# Editing a minibinder against a PA14 domain-containing protein

The target is a PA14 domain-containing protein from Rhodobacterales, possibly just one domain of it.

Target sequence: MKPIWIVALAGAVSMAAVTAEARALKLKPAKTQPEAVTEGLSVEYAFPDDVKSLRDAYVALGVGAEQGTPLAGMDYLSSEAAPGALTSGQETKVAARITGYLRFDAPGTYRMETYSNDGLELTIGGREIAKVDEKRGCDPIGEVELRVPEAGWYEVEALYWQRKGGSCLILEWAAEGGELEVVPASAFGH

Starting binder sequence: MTEEEKRKERLKKLKSKLKIFLKYAESFLKVLESGELTKESIDFFLEKAREFLEFVEKIKKEEQ

Predicted starting complex, target first:
Amino acid sequence: MKPIWIVALAGAVSMAAVTAEARALKLKPAKTQPEAVTEGLSVEYAFPDDVKSLRDAYVALGVGAEQGTPLAGMDYLSSEAAPGALTSGQETKVAARITGYLRFDAPGTYRMETYSNDGLELTIGGREIAKVDEKRGCDPIGEVELRVPEAGWYEVEALYWQRKGGSCLILEWAAEGGELEVVPASAFGH
Amino acid sequence: MTEEEKRKERLKKLKSKLKIFLKYAESFLKVLESGELTKESIDFFLEKAREFLEFVEKIKKEEQ
């Protein structure tokens, strides 16, 4: 004779699993898979008199963008010894447009966390991974769950701005069941 | 979101922010080990410590 609550518990678990799966962001592989990539990400910079929003960054980059030294990935945390935002060499009032690809070596469910100081809009595989548009410290934006349908390259697009007070851009991932770790530079391409 | 889901999210955010603060602390430790302590390096670390404490206070308020 089975207790009534065993059935209820089984039902709750089933609903939770369905809800979690339905919330995962399904990424789209790049339509044209790159063959001869250089490790890292392309970046363009603008250095406006001030920048306080993604719109300000977008406008500044539209007026005059400069090709920057490619990023080695998304693992930047400014310090007193290295005060510049990303690869720009400039400590304050930096706008960046970042493009390239991220490689997933296997299909599956992944978790991803993004840190940005200051604002960021990040798209991977056609999905918004993170969006924050305010002055802030190097804070987590919010963990998202991803569904990666196939191994291969996924397009990366980001708009970033930093006003003052140090800077960061860090992307972490984990395969299902794993711990979040910084995405290695070798997983990016441009 | 349920209250339990909100609590799990707060725990994840705090863990993530603490990991960042530990990176700042490690950087400051390297300054100390080099023997090259300056007002600027102290002020930078203090600013990051204040940002961390403010984040923790925000999480503390949300635990209600």

Every structure and outcome described here is a computer prediction, not a measurement.

## Design 1: Ser27→Gln

Ser27→Gln, in the binder's first helix, is computed to be favorable. Serine only grazes the target's Ser79, whereas glutamine rests against it and hydrogen bonds to the backbone of neighboring Ser78. The longer side chain seems to carry its amide far enough to reach this target loop. On the binder's second helix, Glu40 and Phe44 also gain contact with the target's Glu80. This becomes the working design.

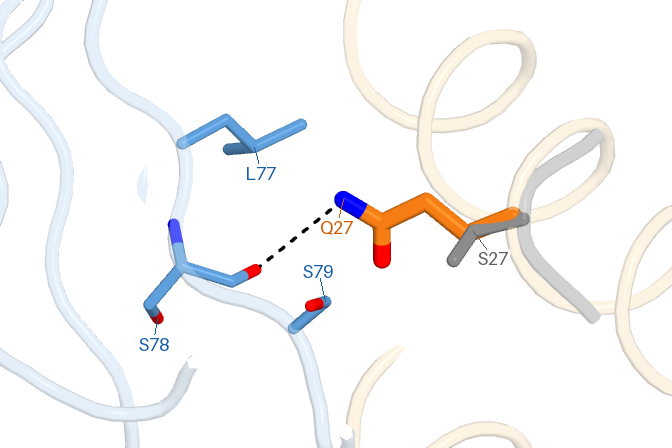
Ser27→Gln beside target Leu77, Ser78 and Ser79, with the old side chain in gray, the new one in orange and the target's residues in blue. In every panel, a dashed line is a polar contact in that particular model; the text goes by what most predictions agree on, which may be fewer bonds.

## Design 2: Glu40→Lys

Reversing a charge on the second helix with Glu40→Lys leaves the prediction about level. The glutamate lies against the target's Glu80, and lysine keeps that contact while adding a salt bridge. Opposite charges look like a better match, but a salt bridge near water often barely repays the cost of desolvating its partners. Glu40 stays.

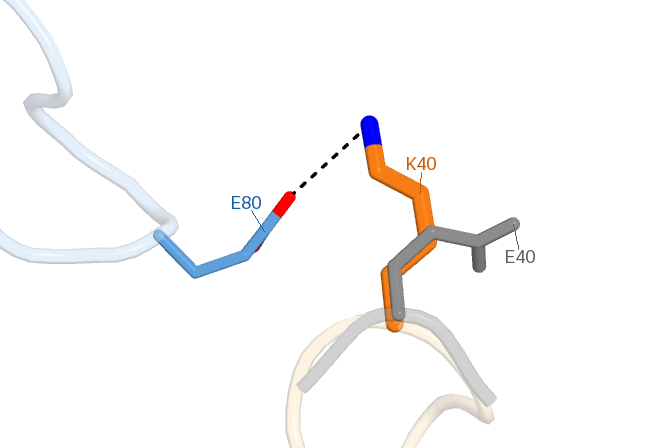
Glu40→Lys next to the target's Glu80.

## Design 3: Lys12→Ile

With Lys12→Ile in the first helix, the design underperforms in silico. Lysine forms a salt bridge with Glu143 in a target loop, while isoleucine hardly reaches that residue. A short, branched hydrocarbon has nothing to offer a carboxylate, so the lost charge pairing is the likely cause. The working design keeps Lys12.

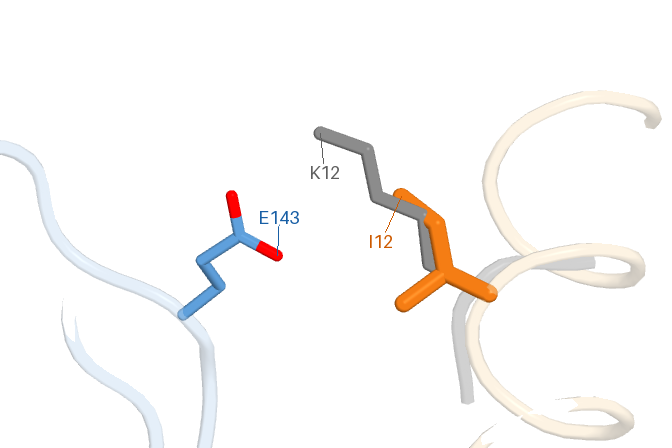
Lys12→Ile with the target's Glu143.

## Design 4: Glu9→Lys and Lys13→Tyr

Glu9→Lys and Lys13→Tyr, both in the first helix, together come out ahead in the prediction. Position 9 has no lasting contact with the target before or after. At position 13, a lysine that just brushes the target's Pro140 gives way to a tyrosine that lies against it.

Aromatic rings pair well with proline, which makes the tyrosine a plausible explanation, although the charge reversal at position 9 could also contribute. Both edits enter the working design.

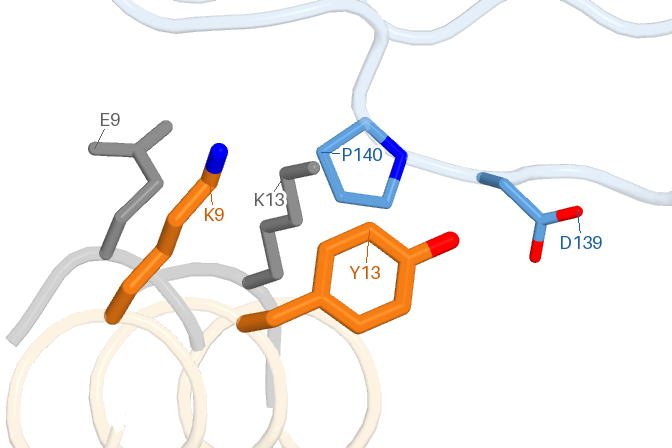
Lys13→Tyr and Glu9→Lys, shown with target Asp139 and Pro140.

## Design 5: Arg10→Glu and Lys12→Arg

Pairing Arg10→Glu with Lys12→Arg makes little computed difference, though the binder shifts on the target. Neither residue at position 10 holds a steady contact. Arginine at position 12 preserves the salt bridge to the target's Glu143, suggesting that either positive side chain can serve there. Neither edit is kept.

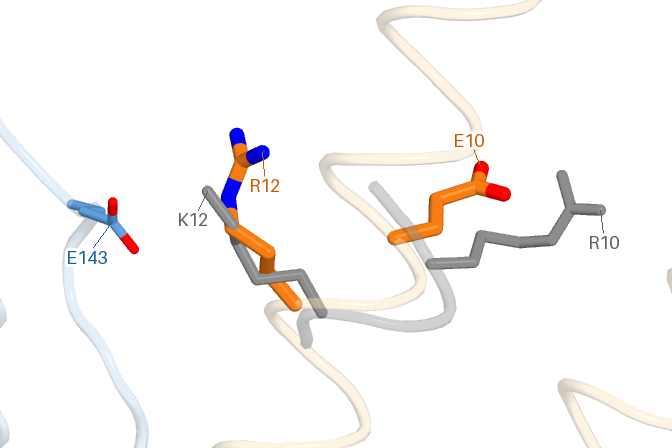
Lys12→Arg and Arg10→Glu, with the target's Glu143.

## Design 6: Ile20→Val and Lys23→Leu

The design carrying Ile20→Val and Lys23→Leu, midway along the first helix, comes out far behind in the prediction. Valine retains isoleucine's contacts with target Tyr115 and Cys138. Position 23 changes more: lysine lies across the target's strand residues Leu77 and Ile170 and forms a salt bridge with Asp75, while leucine keeps only the Leu77 contact.

Lysine offers both a long nonpolar stem and a charged tip, which suits this mixed surface. Losing that combination may explain the drop, but this pair alone cannot separate the edits. Both are discarded.

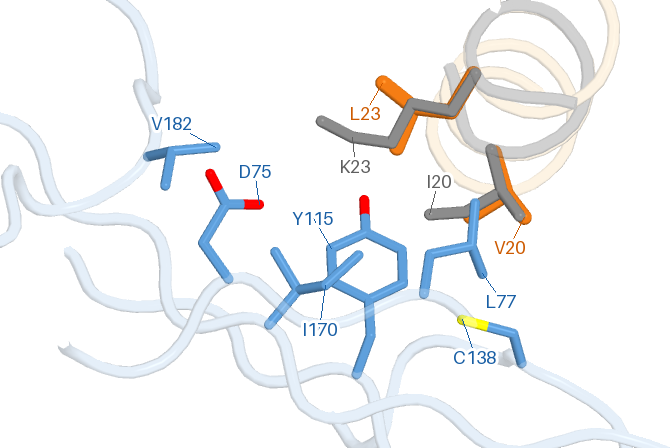
Ile20→Val and Lys23→Leu among target Asp75, Leu77, Tyr115, Cys138, Ile170 and Val182.

## Design 7: Ile20→Val and Tyr24→Phe

Combining Ile20→Val with Tyr24→Phe is computed to be roughly neutral. Valine again meets target Tyr115 and Cys138, and phenylalanine sits against the target's Leu77 as tyrosine does, so the hydroxyl appears dispensable. Since valine is tolerated here, Lys23→Leu becomes the likelier source of the large loss in design 6. The working design is unchanged.

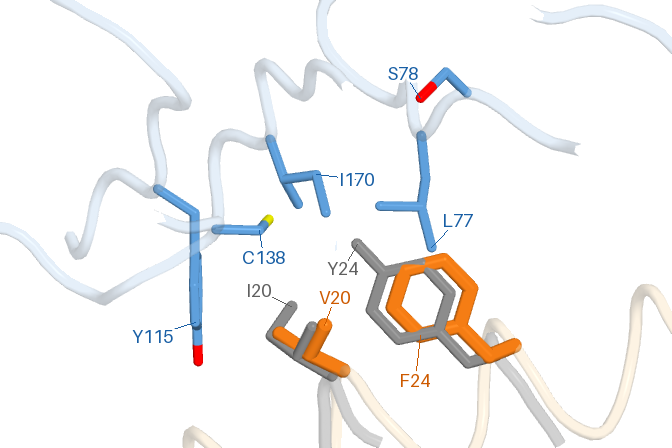
Ile20→Val and Tyr24→Phe, with target Leu77, Ser78, Tyr115, Cys138 and Ile170.

## Design 8: Lys15→Arg

Lys15→Arg, in the first helix, neither gains nor loses appreciably in silico. Lysine makes a salt bridge with Glu179 in a target loop, but arginine finds no steady partner despite having the same charge. That particular bridge may contribute little, or a positive charge nearby may be enough. Lys15 remains.

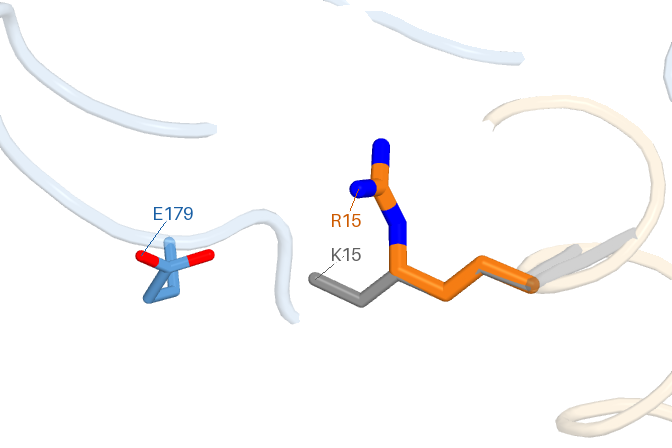
Lys15→Arg near the target's Glu179.

## Design 9: Gln27→Asn

Shortening the binder's amide side chain with Gln27→Asn is computed to be unfavorable. In the working design, glutamine hydrogen bonds to the target backbone at Leu77 and Ser78. Asparagine still touches Ser79 but loses those bonds. On the second helix, Phe44 loses contact with the target's Glu80 while Ser41 gains it, and Lys48 picks up a hydrogen bond to the backbone of target Gly165.

Serine and asparagine both trail glutamine at position 27, which points to reach as the requirement. Gln27 is retained.

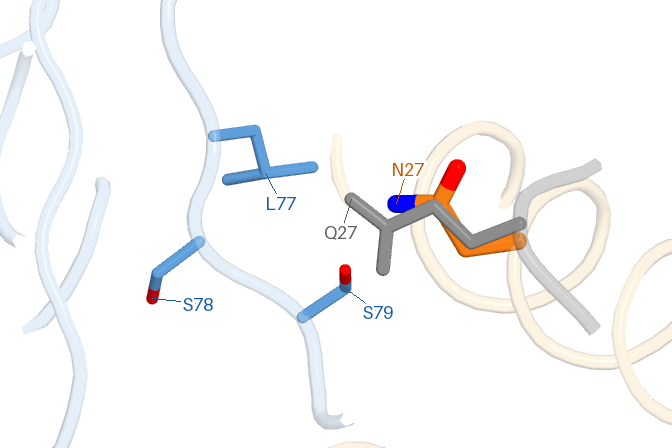
Gln27→Asn beside target Leu77, Ser78 and Ser79.

## Design 10: Arg10→Glu and Ser16→Gly

With Arg10→Glu and Ser16→Gly in the first helix, the binder outperforms the working design in silico. Serine hydrogen bonds to the target's Tyr115 and nestles against it and Pro140, whereas glycine makes only glancing contact with them. The binder shifts position, Glu10 meets Trp5 in a helix near the target's N-terminus, and binder Lys12 settles against Glu143 in addition to forming its salt bridge.

Glycine usually costs helix stability, but removing a side chain may let the helix seat differently. Arg10→Glu brings no gain alongside Lys12→Arg in design 5, which hints at a role for glycine without isolating it. Both edits are carried forward.

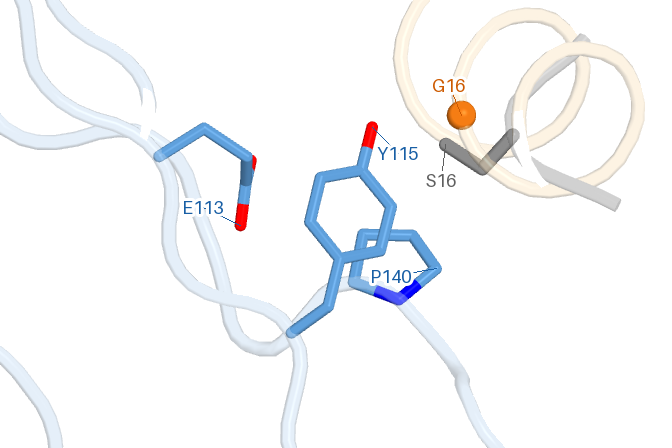
Ser16→Gly, shown with target Glu113, Tyr115 and Pro140.

## Design 11: Glu63→Lys

Near the end of the second helix, Glu63→Lys has essentially no computed effect on the outcome. The binder's placement changes, but neither side chain makes a lasting contact with the target. Charge seems to matter little at this position, and the edit is dropped.

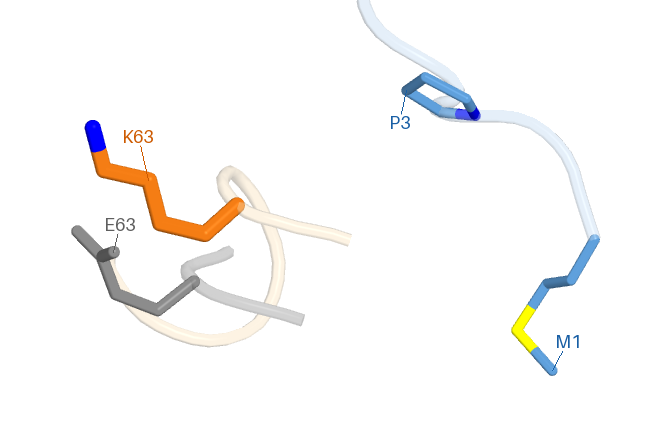
Glu63→Lys, with target Met1 and Pro3.

## Design 12: Lys12→Arg and Tyr24→Glu

Lys12→Arg together with Tyr24→Glu underperforms by a wide margin in silico. Arginine keeps the salt bridge to the target's Glu143, though not lysine's close packing. Glutamate at position 24 scarcely meets the target's Leu77, which tyrosine's ring covers. The binder moves, its Gln27 comes against Leu77, and its Glu40 loses contact with target Glu80.

Given that Arg12 is tolerated in design 5, suspicion falls mainly on position 24. A carboxylate is a poor substitute for an aromatic ring against leucine, particularly with the target's Asp75 nearby on the strand. Neither edit is adopted.

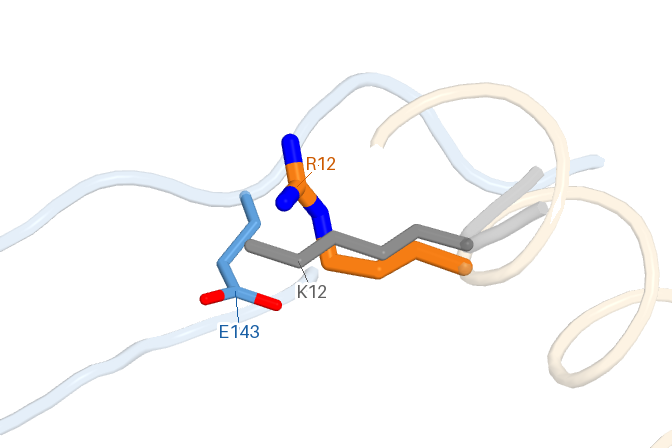
Lys12→Arg next to the target's Glu143.

## Design 13: Gly16→Ser and Glu62→Asp

Gly16→Ser in the first helix and Glu62→Asp in the second come out behind in the prediction. Serine recovers its hydrogen bond to target Tyr115 and its contacts with Tyr115 and Pro140, and the binder shifts again. Glu62 lies against the target's Ile4 and hydrogen bonds to the backbone of Trp5, while the shorter aspartate does neither.

Either edit could be responsible. The result fits a preference for glycine at position 16, but it equally fits a need for reach at position 62. Gly16 and Glu62 both stay.

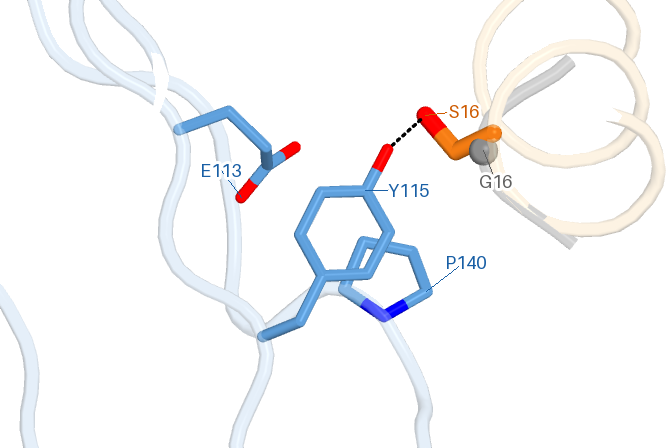
Gly16→Ser, shown with target Glu113, Tyr115 and Pro140.

## Design 14: Ser41→Val

Ser41→Val, in the second helix, finishes about even with the working design in the prediction. Valine makes fuller contact with the target's Glu80 than serine does, and binder Lys48 gains a hydrogen bond to the backbone of target Gly165. The added contacts bring no evident benefit, perhaps because a nonpolar group gains little against a charged loop residue. Ser41 is kept.

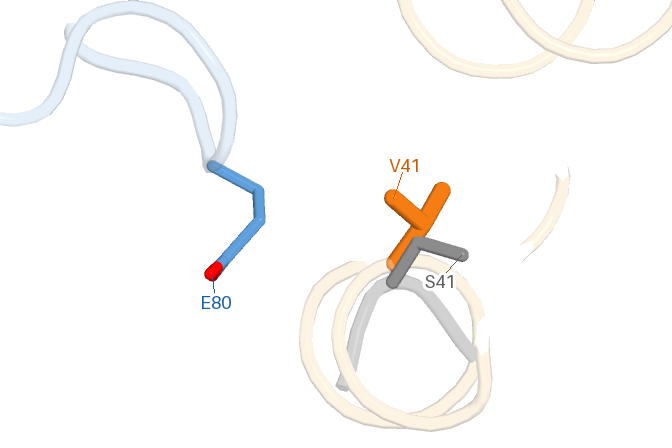
Ser41→Val beside the target's Glu80.

## Design 15: Lys12→Arg and Phe44→Lys

The computed outcome hardly moves with Lys12→Arg and Phe44→Lys. Arginine reproduces both lysine's packing and its salt bridge with the target's Glu143. On the second helix, phenylalanine rests on target Ser79 and Glu80, whereas lysine only skims Glu80. The binder shifts, and its Glu40 also loses contact with Glu80.

Together with designs 2 and 14, this suggests that the second helix's contacts around Glu80 carry little weight. The working design stands.

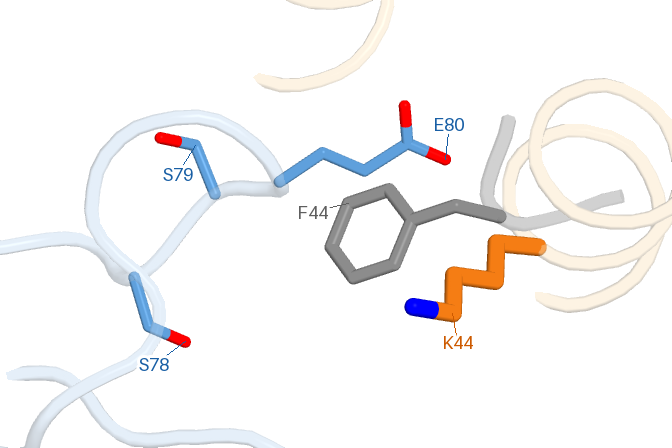
Phe44→Lys, with target Ser78, Ser79 and Glu80.

## Design 16: Lys6→Leu

Lys6→Leu, near the start of the first helix, is computed to be about neutral. Lysine has no steady target contact, while leucine reaches the target's Val13. The two nonpolar side chains are well matched, but the contact may be too peripheral to matter. The edit is not kept.

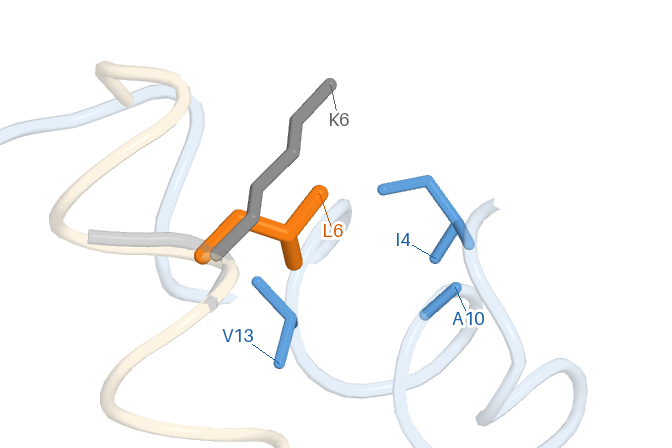
Lys6→Leu, with target Ile4, Ala10 and Val13.

## The final design

Design 10 is the best overall, carrying Glu9→Lys, Arg10→Glu, Lys13→Tyr, Ser16→Gly and Ser27→Gln. It far outperforms the starting binder in silico, and its interface is predicted with confidence.

Final binder sequence: MTEEEKRKKELKYLKGKLKIFLKYAEQFLKVLESGELTKESIDFFLEKAREFLEFVEKIKKEEQ

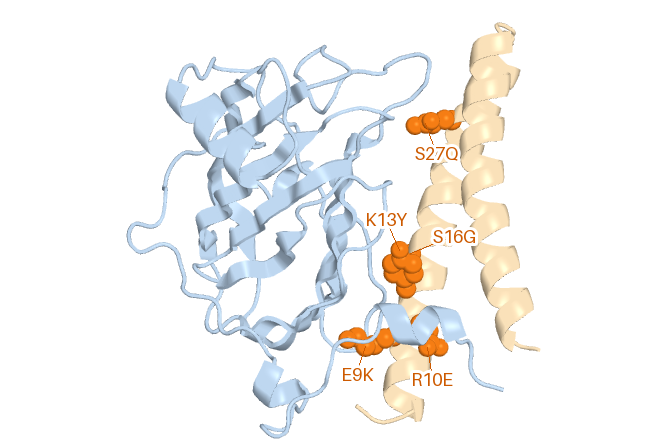
The final complex, with the target in pale blue, the binder in pale orange and the side chains that differ from the start as orange spheres.

## What this target wants

The predictions favor an interface carried mainly by the binder's first helix. The clearest preferences are a positive side chain at position 12, facing target Glu143, and glutamine at position 27, long enough to hydrogen bond to the target backbone at Leu77 and Ser78.

Paired edits suggest an aromatic ring at position 24 against target Leu77, and lysine at position 23 across Leu77 and Ile170. Isoleucine or valine appears to serve at position 20, against Tyr115 and Cys138. Tyr13 and Gly16, both near target Pro140, belong to favorable pairs, as do Lys9 and Glu10, though none is tested alone.

The final model also has salt bridges from binder Lys15, Lys17 and Lys19 to target Glu179, Asp139 and Glu172, respectively. The first appears dispensable and the others are untested. Binder Glu10, Phe55, Ile59 and Glu62 gather around the target's Trp5, with Glu62's length possibly important. Binder positions 6, 40, 41, 44 and 63 tolerate the replacements tried.

The predictions argue against trading the lysines at positions 12 or 23 for nonpolar residues, placing an acid at position 24, or shortening the side chain at position 27.